Designing a small binder for an HTH cro/C1-type domain-containing protein

This site poses two chemical problems at once. One part is extended strand, with backbone groups available for hydrogen bonding. The other is helix and loop, where oily side chains lie beside acidic ones. A binder has to satisfy both from a single fold. The target is an HTH cro/C1-type domain-containing protein, possibly just one domain of it.

Target sequence: MNARTNIQVINGPDGKPAYVVIPYAEYVSEHSAERGLIPHEVVSLTVDGATPVRAWREHLGLTQVEVAARMGISQSAYAQQEGSDRLRKASREKIATALGITAAQLDF

Starting binder, 93 residues: SNPFEPVEIDKNGEPITDKEVLEALKNHRMYSKLSKKYILVNAYPLEDEKYTKVLLIFRKDKDSENAFPYLAQYDKKKKEIKLEPRIIEPLNQ

Here is the predicted structure of the unmutated complex.
């Protein structure tokens, strides 16, 4: 098994290495929290029609009831926000906190 | 150069220059879904002896902070393409 052989390098204008291209799964095991990443599963769910909030909730294995409880609102109120294409900044920030992510991780 | 920088797109508006790669990607389920929701800001060729490799950089829009890199690996012998998620890490930032 040789995951490291699947790493590519991008050189800068001076011909020296400037970037490393790393398989997503290999990188996430080491550094994901530091980078504020959006997991591929979350992107995949969103391209299949889920809102970013729903995609994150499902990726994190949380129910609507659980997230609503963290926010101090009813499940039905949460479900309406989760399904919305247009969340107010304050609502998006509260949801991000309840999910344990940053608000920037919902802007995709 | 910088893989995150949008390519200057010529009059055809297509960042992917290899015709075989482009045709294979057009039939790829994940590429089609990404292209409907996100914009392809760069298609950066990577050198490889065995495969034709292109690093695809998707964003929500040109101003979005989030980039979604995918490596396209085209096998000319089998005429098959794989599309796999990647992370790009700067070495000297």
């Amino acid at each position: 098994m040789n995951a490291r052989t699947n790493i590519q390098v991008i050189n800068g204008p001076d011909g020296k290495p400037a970037y490393v291209v790393i398989p997503y799964a290999e990188y996430v095991s080491e550094h994901s929290a530091e980078r504020g990443l959006i997991p591929h599963e979350v992107v995949s769910l969103t391209v299949d029609g889920a809102t970013p909030v729903r995609a994150w909730r499902e990726h994190l294995g949380l129910t609507q009831v659980e997230v609503a409880a963290r926010m101090g609102i009813s499940q039905s109120a949460y479900a309406q926000q989760e399904g919305s294409d247009r969340l107010r900044k304050a609502s998006r920030e509260k949801i991000a906190t309840a999910l344990g992510i940053t608000a920037a991780q919902l802007d995709f | 150069s910088n893989p995150f920088e949008p390519v200057e797109i010529d009059k055809n508006g297509e960042p992917i220059t290899d015709k075989e790669v482009l045709e294979a990607l057009k039939n790829h389920r994940m590429y089609s879904k990404l292209s409907k929701k996100y914009i392809l800001v760069n298609a950066y060729p990577l050198e490889d002896e065995k495969y034709t490799k292109v690093l695809l950089i998707f964003r929500k829009d040109k101003d979005s902070e989030n980039a979604f890199p995918y490596l396209a690996q085209y096998d000319k012998k089998k005429k098959e393409i794989k599309l796999e998620p990647r992370i790009i890490e700067p070495l000297n930032q």

All structures and effects described here come from computation, not from experiment. Every mutation is in the binder, and each mutant is built from the running best and compared with it.

1. Q: What happens when Arg86 to Val and Ile87 to Val are made together in the binder's fourth strand?

A: The mutant ranks better and becomes the running best. Val86 gives up the arginine's hydrogen bond to target Asn6 but still lies against target Val21, Ile22 and Pro23. Val87 keeps the backbone hydrogen bond to target Ile22 and the packing on target Tyr24 and Tyr27, while binder Glu89 newly touches that Ile22. Valine favors strands, which may help, but neither mutation can be credited alone.

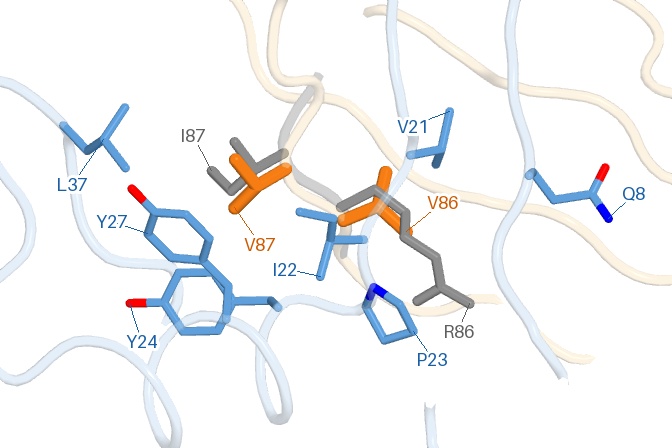
Arg86 to Val and Ile87 to Val, with old side chains gray, new ones orange, and target residues, including Val21, Ile22, Tyr24 and Tyr27, blue. Dashes in these pictures mark polar contacts in a single prediction; a bond that most other predictions lack is treated as absent in the text.

2. Q: How does Phe68 to Tyr, in the third strand, fare?

A: It is predicted to be very harmful. Phe68 sits against target Ile38, Val43 and Phe108, whereas the tyrosine mutant cannot be placed reliably on the target. Tyrosine adds only a hydroxyl, so the likely trouble is extra length and polarity in a patch made of hydrocarbon.

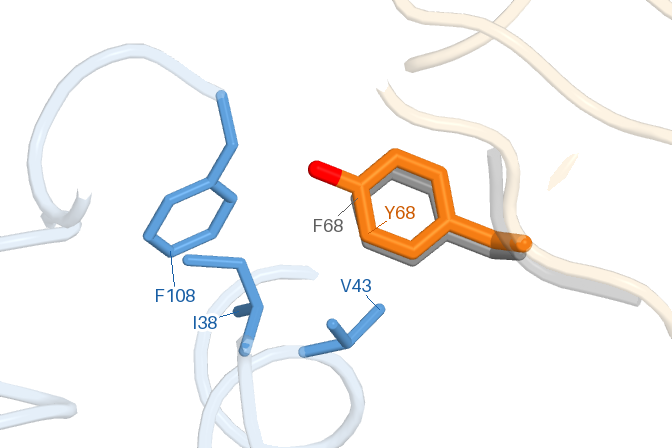
Phe68 to Tyr, with target Ile38, Val43 and Phe108.

3. Q: What about Tyr38 to Ile, in a loop, with Glu84 to Trp, in the fourth strand?

A: The modelled interface deteriorates sharply. Binder Tyr38 covers target Val47 and Phe108, and Glu84 only grazes target Pro23. The mutant's position is too uncertain for its contacts to be read. Either the lost ring or the bulky tryptophan could be responsible.

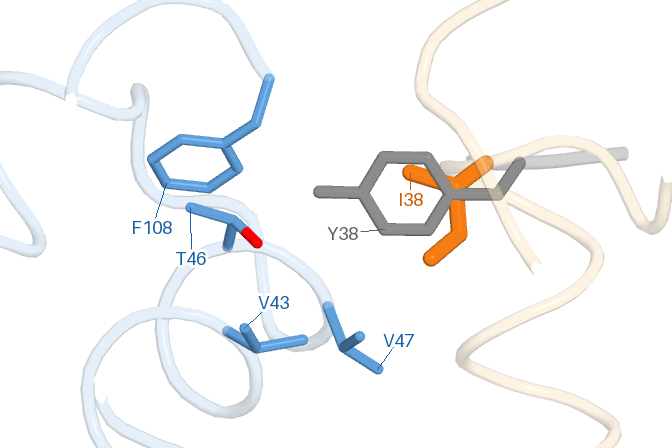
Tyr38 to Ile, with target Val43, Thr46, Val47 and Phe108.

4. Q: What does the loop mutation Leu46 to Tyr do?

A: It is computed to be unfavorable. The leucine rests on target Gln8, and with tyrosine no dependable arrangement of the complex emerges. A long, rigid ring may fit poorly beside the target's strand.

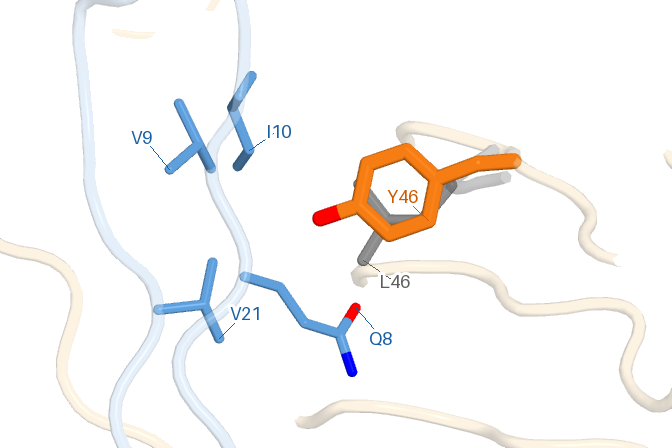
Leu46 to Tyr, with target Gln8, Val9, Ile10 and Val21.

5. Q: What follows from Ile88 to Arg, in the fourth strand, with Leu91 to Met just beyond it?

A: This mutant ranks worse. Ile88 packs on target Tyr19, while Leu91 lies along target Pro17 through Val20 and makes a backbone hydrogen bond to Ala18. How the mutant docks is unclear. Both replacements are more flexible and one is charged, which may loosen this end of the strand pairing.

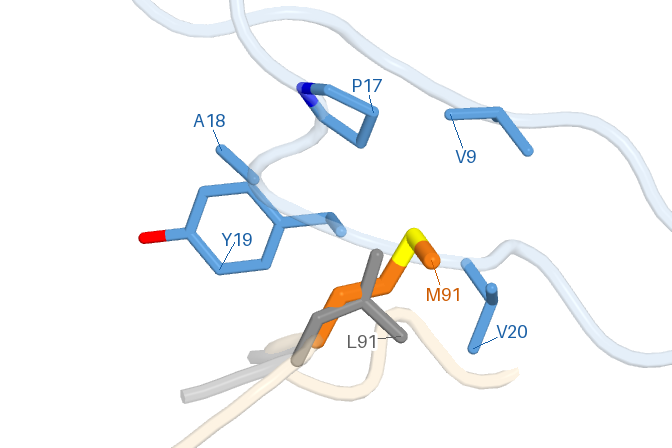
Leu91 to Met, with target Pro17, Ala18, Tyr19 and Val20.

6. Q: How do Met30 to Phe, in the second helix, and Asn66 to Ile, in a loop, perform together?

A: The modelled interface improves, and this is the new running best. Met30 touches only target Val47, while Phe30 also reaches target His40 and Ser44. Position 66 stays on target Ile38 and trades hydrogen bonds to the backbone of target Ala104 and Asp107 for packing on Ala104. Elsewhere, binder Tyr38 gains a hydrogen bond to target Thr46, and binder Ser1 leaves target Pro13. Broader nonpolar coverage plausibly explains the gain, though the two mutations cannot be separated.

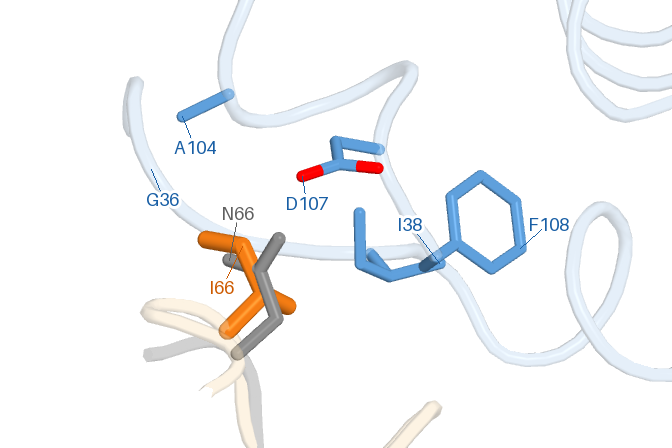
Asn66 to Ile, with target Ile38, Ala104, Asp107 and Phe108.

7. Q: What is the effect of Phe68 to Leu?

A: It is predicted to be very helpful, and the mutant takes over as the running best. Phe68 by now touches target Val43 and Phe108, and Leu68 holds both while also reaching target Ile38. Binder Glu89 exchanges its contact with target Ile22 for a salt bridge to target Arg35. Read alongside the tyrosine mutant, this suggests that the patch prefers a compact, wholly nonpolar side chain to a ring.

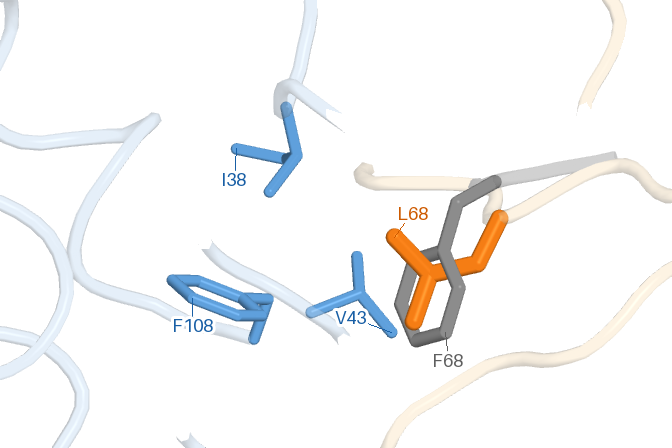
Phe68 to Leu, with target Ile38, Val43 and Phe108.

8. Q: What comes of two loop mutations, Tyr38 to Pro and Ile66 to Leu?

A: The mutant ranks far worse. In the running best, binder Tyr38 hydrogen-bonds to target Thr46 and covers Val47 and Phe108, while Ile66 meets target Ile38, Ala104 and Phe108. The mutant yields no trustworthy placement. Proline removes the ring and hydroxyl and constrains the backbone, a plausible cause, although the altered branching at position 66 may also matter.

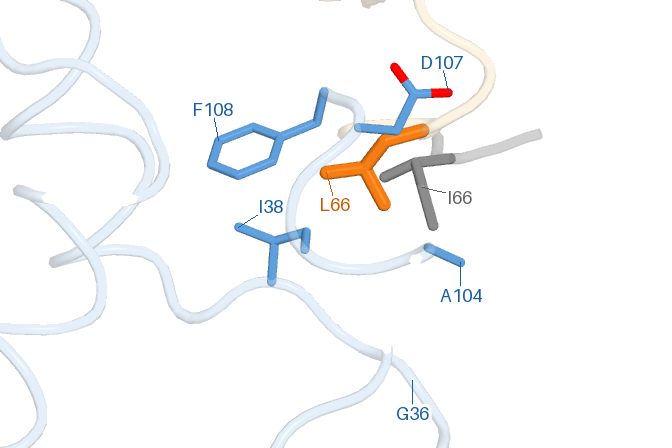
Ile66 to Leu, with the mutant laid onto the earlier design's pose beside target Ile38, Ala104 and Phe108.

9. Q: How does Leu46 to Arg compare?

A: It is predicted to be harmful. Leu46 now packs on target Gln8 and Ile10, and arginine replaces that with a hydrogen bond to Gln8. The binder's N-terminal loop also shifts: Pro3 leaves target Ile10 and Tyr19 for Asn11, and Phe4 leaves Tyr19 for Gln8 and a backbone hydrogen bond to target Val9. The new polar bonds apparently do not repay the lost packing.

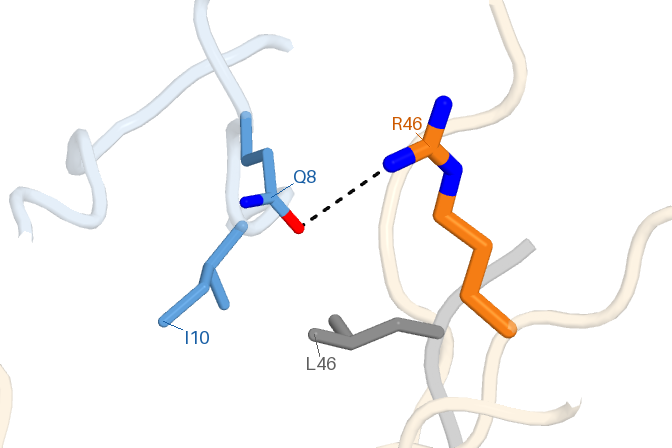
Leu46 to Arg, with target Gln8 and Ile10.

10. Q: What about Leu46 to Gln?

A: This is computed to be unfavorable. Glutamine hardly reaches target Gln8 and drops target Ile10. Binder Pro3 and Phe4 again abandon target Tyr19, moving toward Val9 and Gln8, and Pro3 loses Ile10. Since glutamine is neutral, charge alone is unlikely to explain the arginine result; the missing leucine packing fits both.

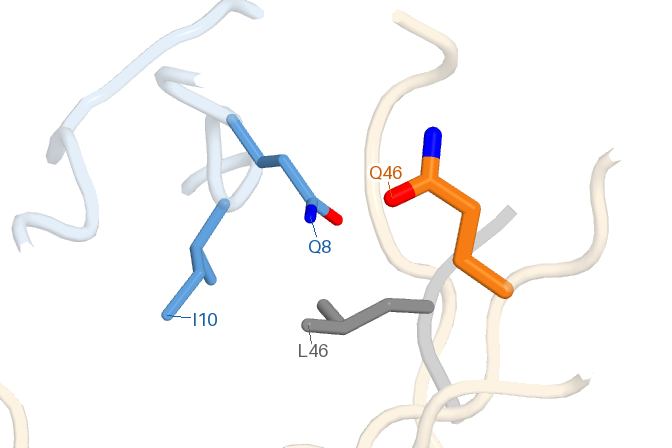
Leu46 to Gln, with target Gln8 and Ile10.

11. Q: What happens with Phe4 to Leu, in the N-terminal loop, and Leu71 to Gln, in the third strand?

A: The modelled interface deteriorates greatly. Leu4 keeps the contact with target Tyr19 and adds target Ile10, which binder Pro3 loses. Leu71 has no consistent partner on the target, and Gln71 just brushes target Gln8 and Val21. Binder Glu47 gains a hydrogen bond to that Gln8 involving the backbone. These modest changes do not explain so large a drop.

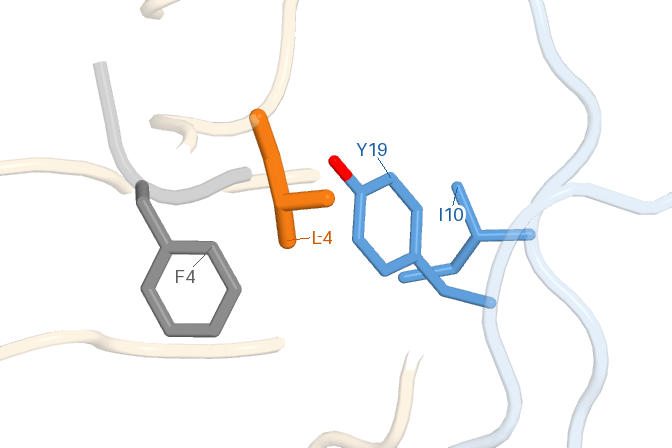
Phe4 to Leu, with the old binder laid onto the new pose beside target Ile10 and Tyr19.

12. Q: What if Leu46 to Arg is paired with Leu71 to Gln?

A: The pair ranks worse. Arg46 loses target Ile10 and only skims Gln8, while Gln71 makes glancing contact with target Gln8 and Val21. Binder Phe4 moves onto Gln8, Val9 and Val21 of the target, but both it and Pro3 lose Tyr19. The pattern resembles that of Arg46 alone.

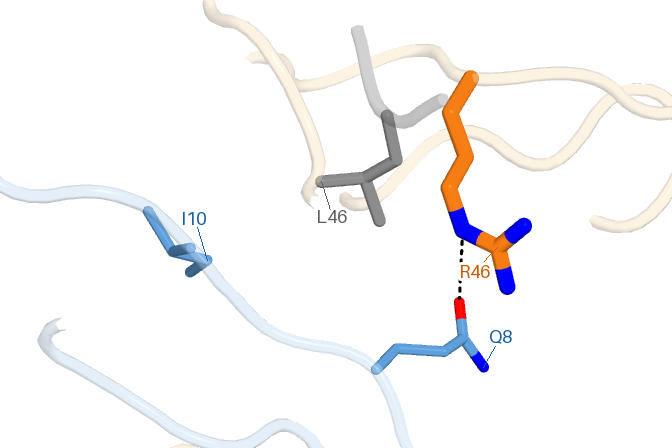
Leu46 to Arg, with target Gln8 and Ile10.

13. Q: How does Phe4 to Leu combine with Leu46 to Arg?

A: The combination is predicted to be harmful. Leu4 leaves target Tyr19 for Ile7 and a backbone hydrogen bond to Val9. Arg46 moves from target Gln8 and Ile10 to Asn6 and Ile7, bonding to the Asn6 backbone. Binder Leu55 picks up target Ile10, but Pro3 loses Ile10 and Tyr19, and Glu89 loses its salt bridge. The target's N-terminal strand seems to lie differently, with no net benefit.

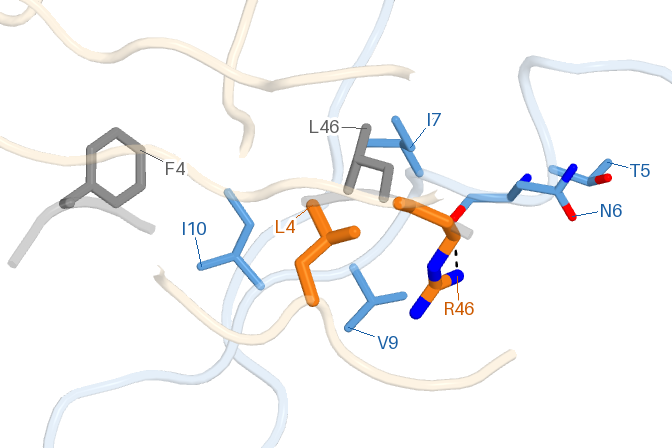
Leu46 to Arg and Phe4 to Leu, with the old binder laid onto the new pose beside target Asn6, Ile7, Val9 and Ile10.

14. Q: What results from Leu46 to Arg with Glu49 to Lys, also in a loop?

A: The modelled interface deteriorates. Position 49 makes no lasting target contact with either charge, and Arg46 scarcely meets target Gln8. Binder Leu55 and Ile88 take up target Ile10, yet Pro3 and Phe4 lose target Tyr19. The arginine is probably sufficient to account for the result.

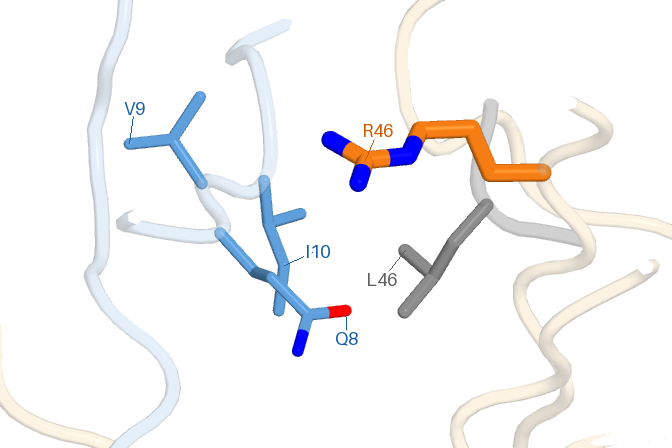
Leu46 to Arg, with target Gln8, Val9 and Ile10.

15. Q: What about Leu34 to Ile, in the second helix, with Leu46 to Arg?

A: This mutant is computed to be unfavorable. Leu34 lightly touches target Val43 and Val47, whereas Ile34 packs properly on Val47. Arg46 keeps target Gln8 but not Ile10, and binder Pro3 and Phe4 again slip off target Tyr19. Any benefit from the isoleucine fails to offset the arginine.

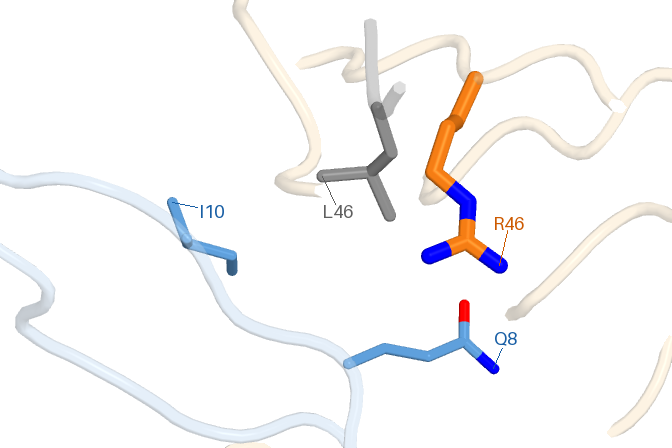
Leu46 to Arg, with target Gln8 and Ile10.

16. Q: What does Leu71 to Gln do by itself?

A: It ranks worse. The leucine has no regular target contact and the glutamine only grazes target Gln8 and Val21, so contacts offer little explanation. Leucine may instead support the binder's own sheet. The drop is smaller than in mutant 11, suggesting that Phe4 to Leu adds to the cost there.

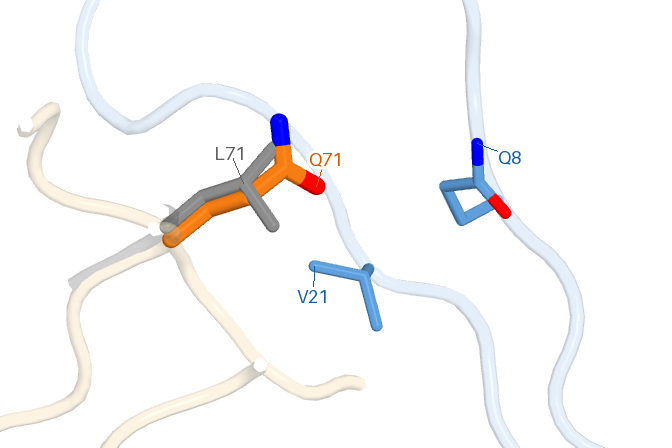
Leu71 to Gln, with target Gln8 and Val21.

17. Q: How do the loop mutations Lys60 to Tyr and Ile66 to Arg fare?

A: They are predicted to be very harmful together. Tyr60 keeps target Phe108 and adds target Arg86, but forfeits the lysine's salt bridge to target Asp107. Arg66 retains target Ile38 and Ala104, loses Phe108, and hydrogen-bonds to the backbone of target Gly36 and Asp107. Binder Glu65 also bonds to that Asp107 backbone, while Pro3 and Phe4 leave target Tyr19. The added bonds seem a poor exchange for the salt bridge and packing, though neither mutation can be singled out.

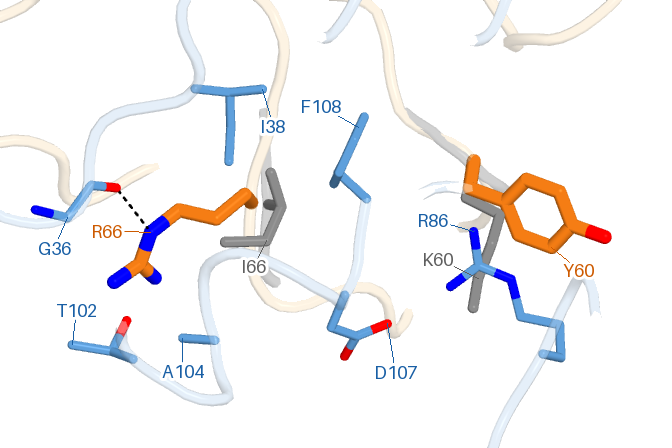
Lys60 to Tyr and Ile66 to Arg, with target Gly36, Ile38, Arg86, Ala104, Asp107 and Phe108.

The best design overall is mutant 7, which carries Met30 to Phe, Asn66 to Ile, Phe68 to Leu, Arg86 to Val and Ile87 to Val. It ranks far better than the start, and its interface is predicted with confidence.

Final sequence: SNPFEPVEIDKNGEPITDKEVLEALKNHRFYSKLSKKYILVNAYPLEDEKYTKVLLIFRKDKDSEIALPYLAQYDKKKKEIKLEPVVIEPLNQ

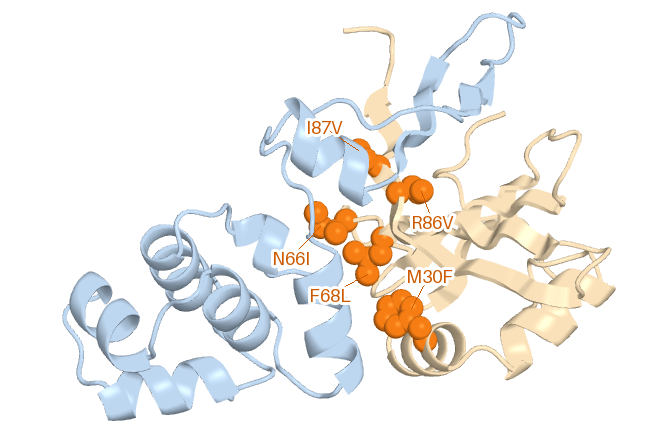
The whole final complex, with the target pale blue, the binder pale orange, and side chains that differ from the start as orange spheres.

For this target, the predictions favor a binder strand, residues 85 to 91, that pairs with the backbone of target Ala18, Val20, Ile22 and Tyr24. It carries valines at 86 and 87, nonpolar Ile88 and Leu91 against target Tyr19, and Glu89 facing target Arg35. Nearby, they favor leucine at binder position 46 against target Gln8 and Ile10, with binder Pro3 and Phe4 on Tyr19.

On the helical side, the clearest preference is a compact leucine at binder position 68, against target Ile38, Val43 and Phe108. Binder Phe30, Tyr38 and Ile66 extend the nonpolar cover, and Lys60 pairs with target Asp107, although the evidence for these comes from double mutants.

The predictions disfavor tyrosine at 68, tyrosine, arginine or glutamine at 46, and glutamine at 71. More broadly, they weigh against giving up well-fitted nonpolar packing for extra hydrogen bonds.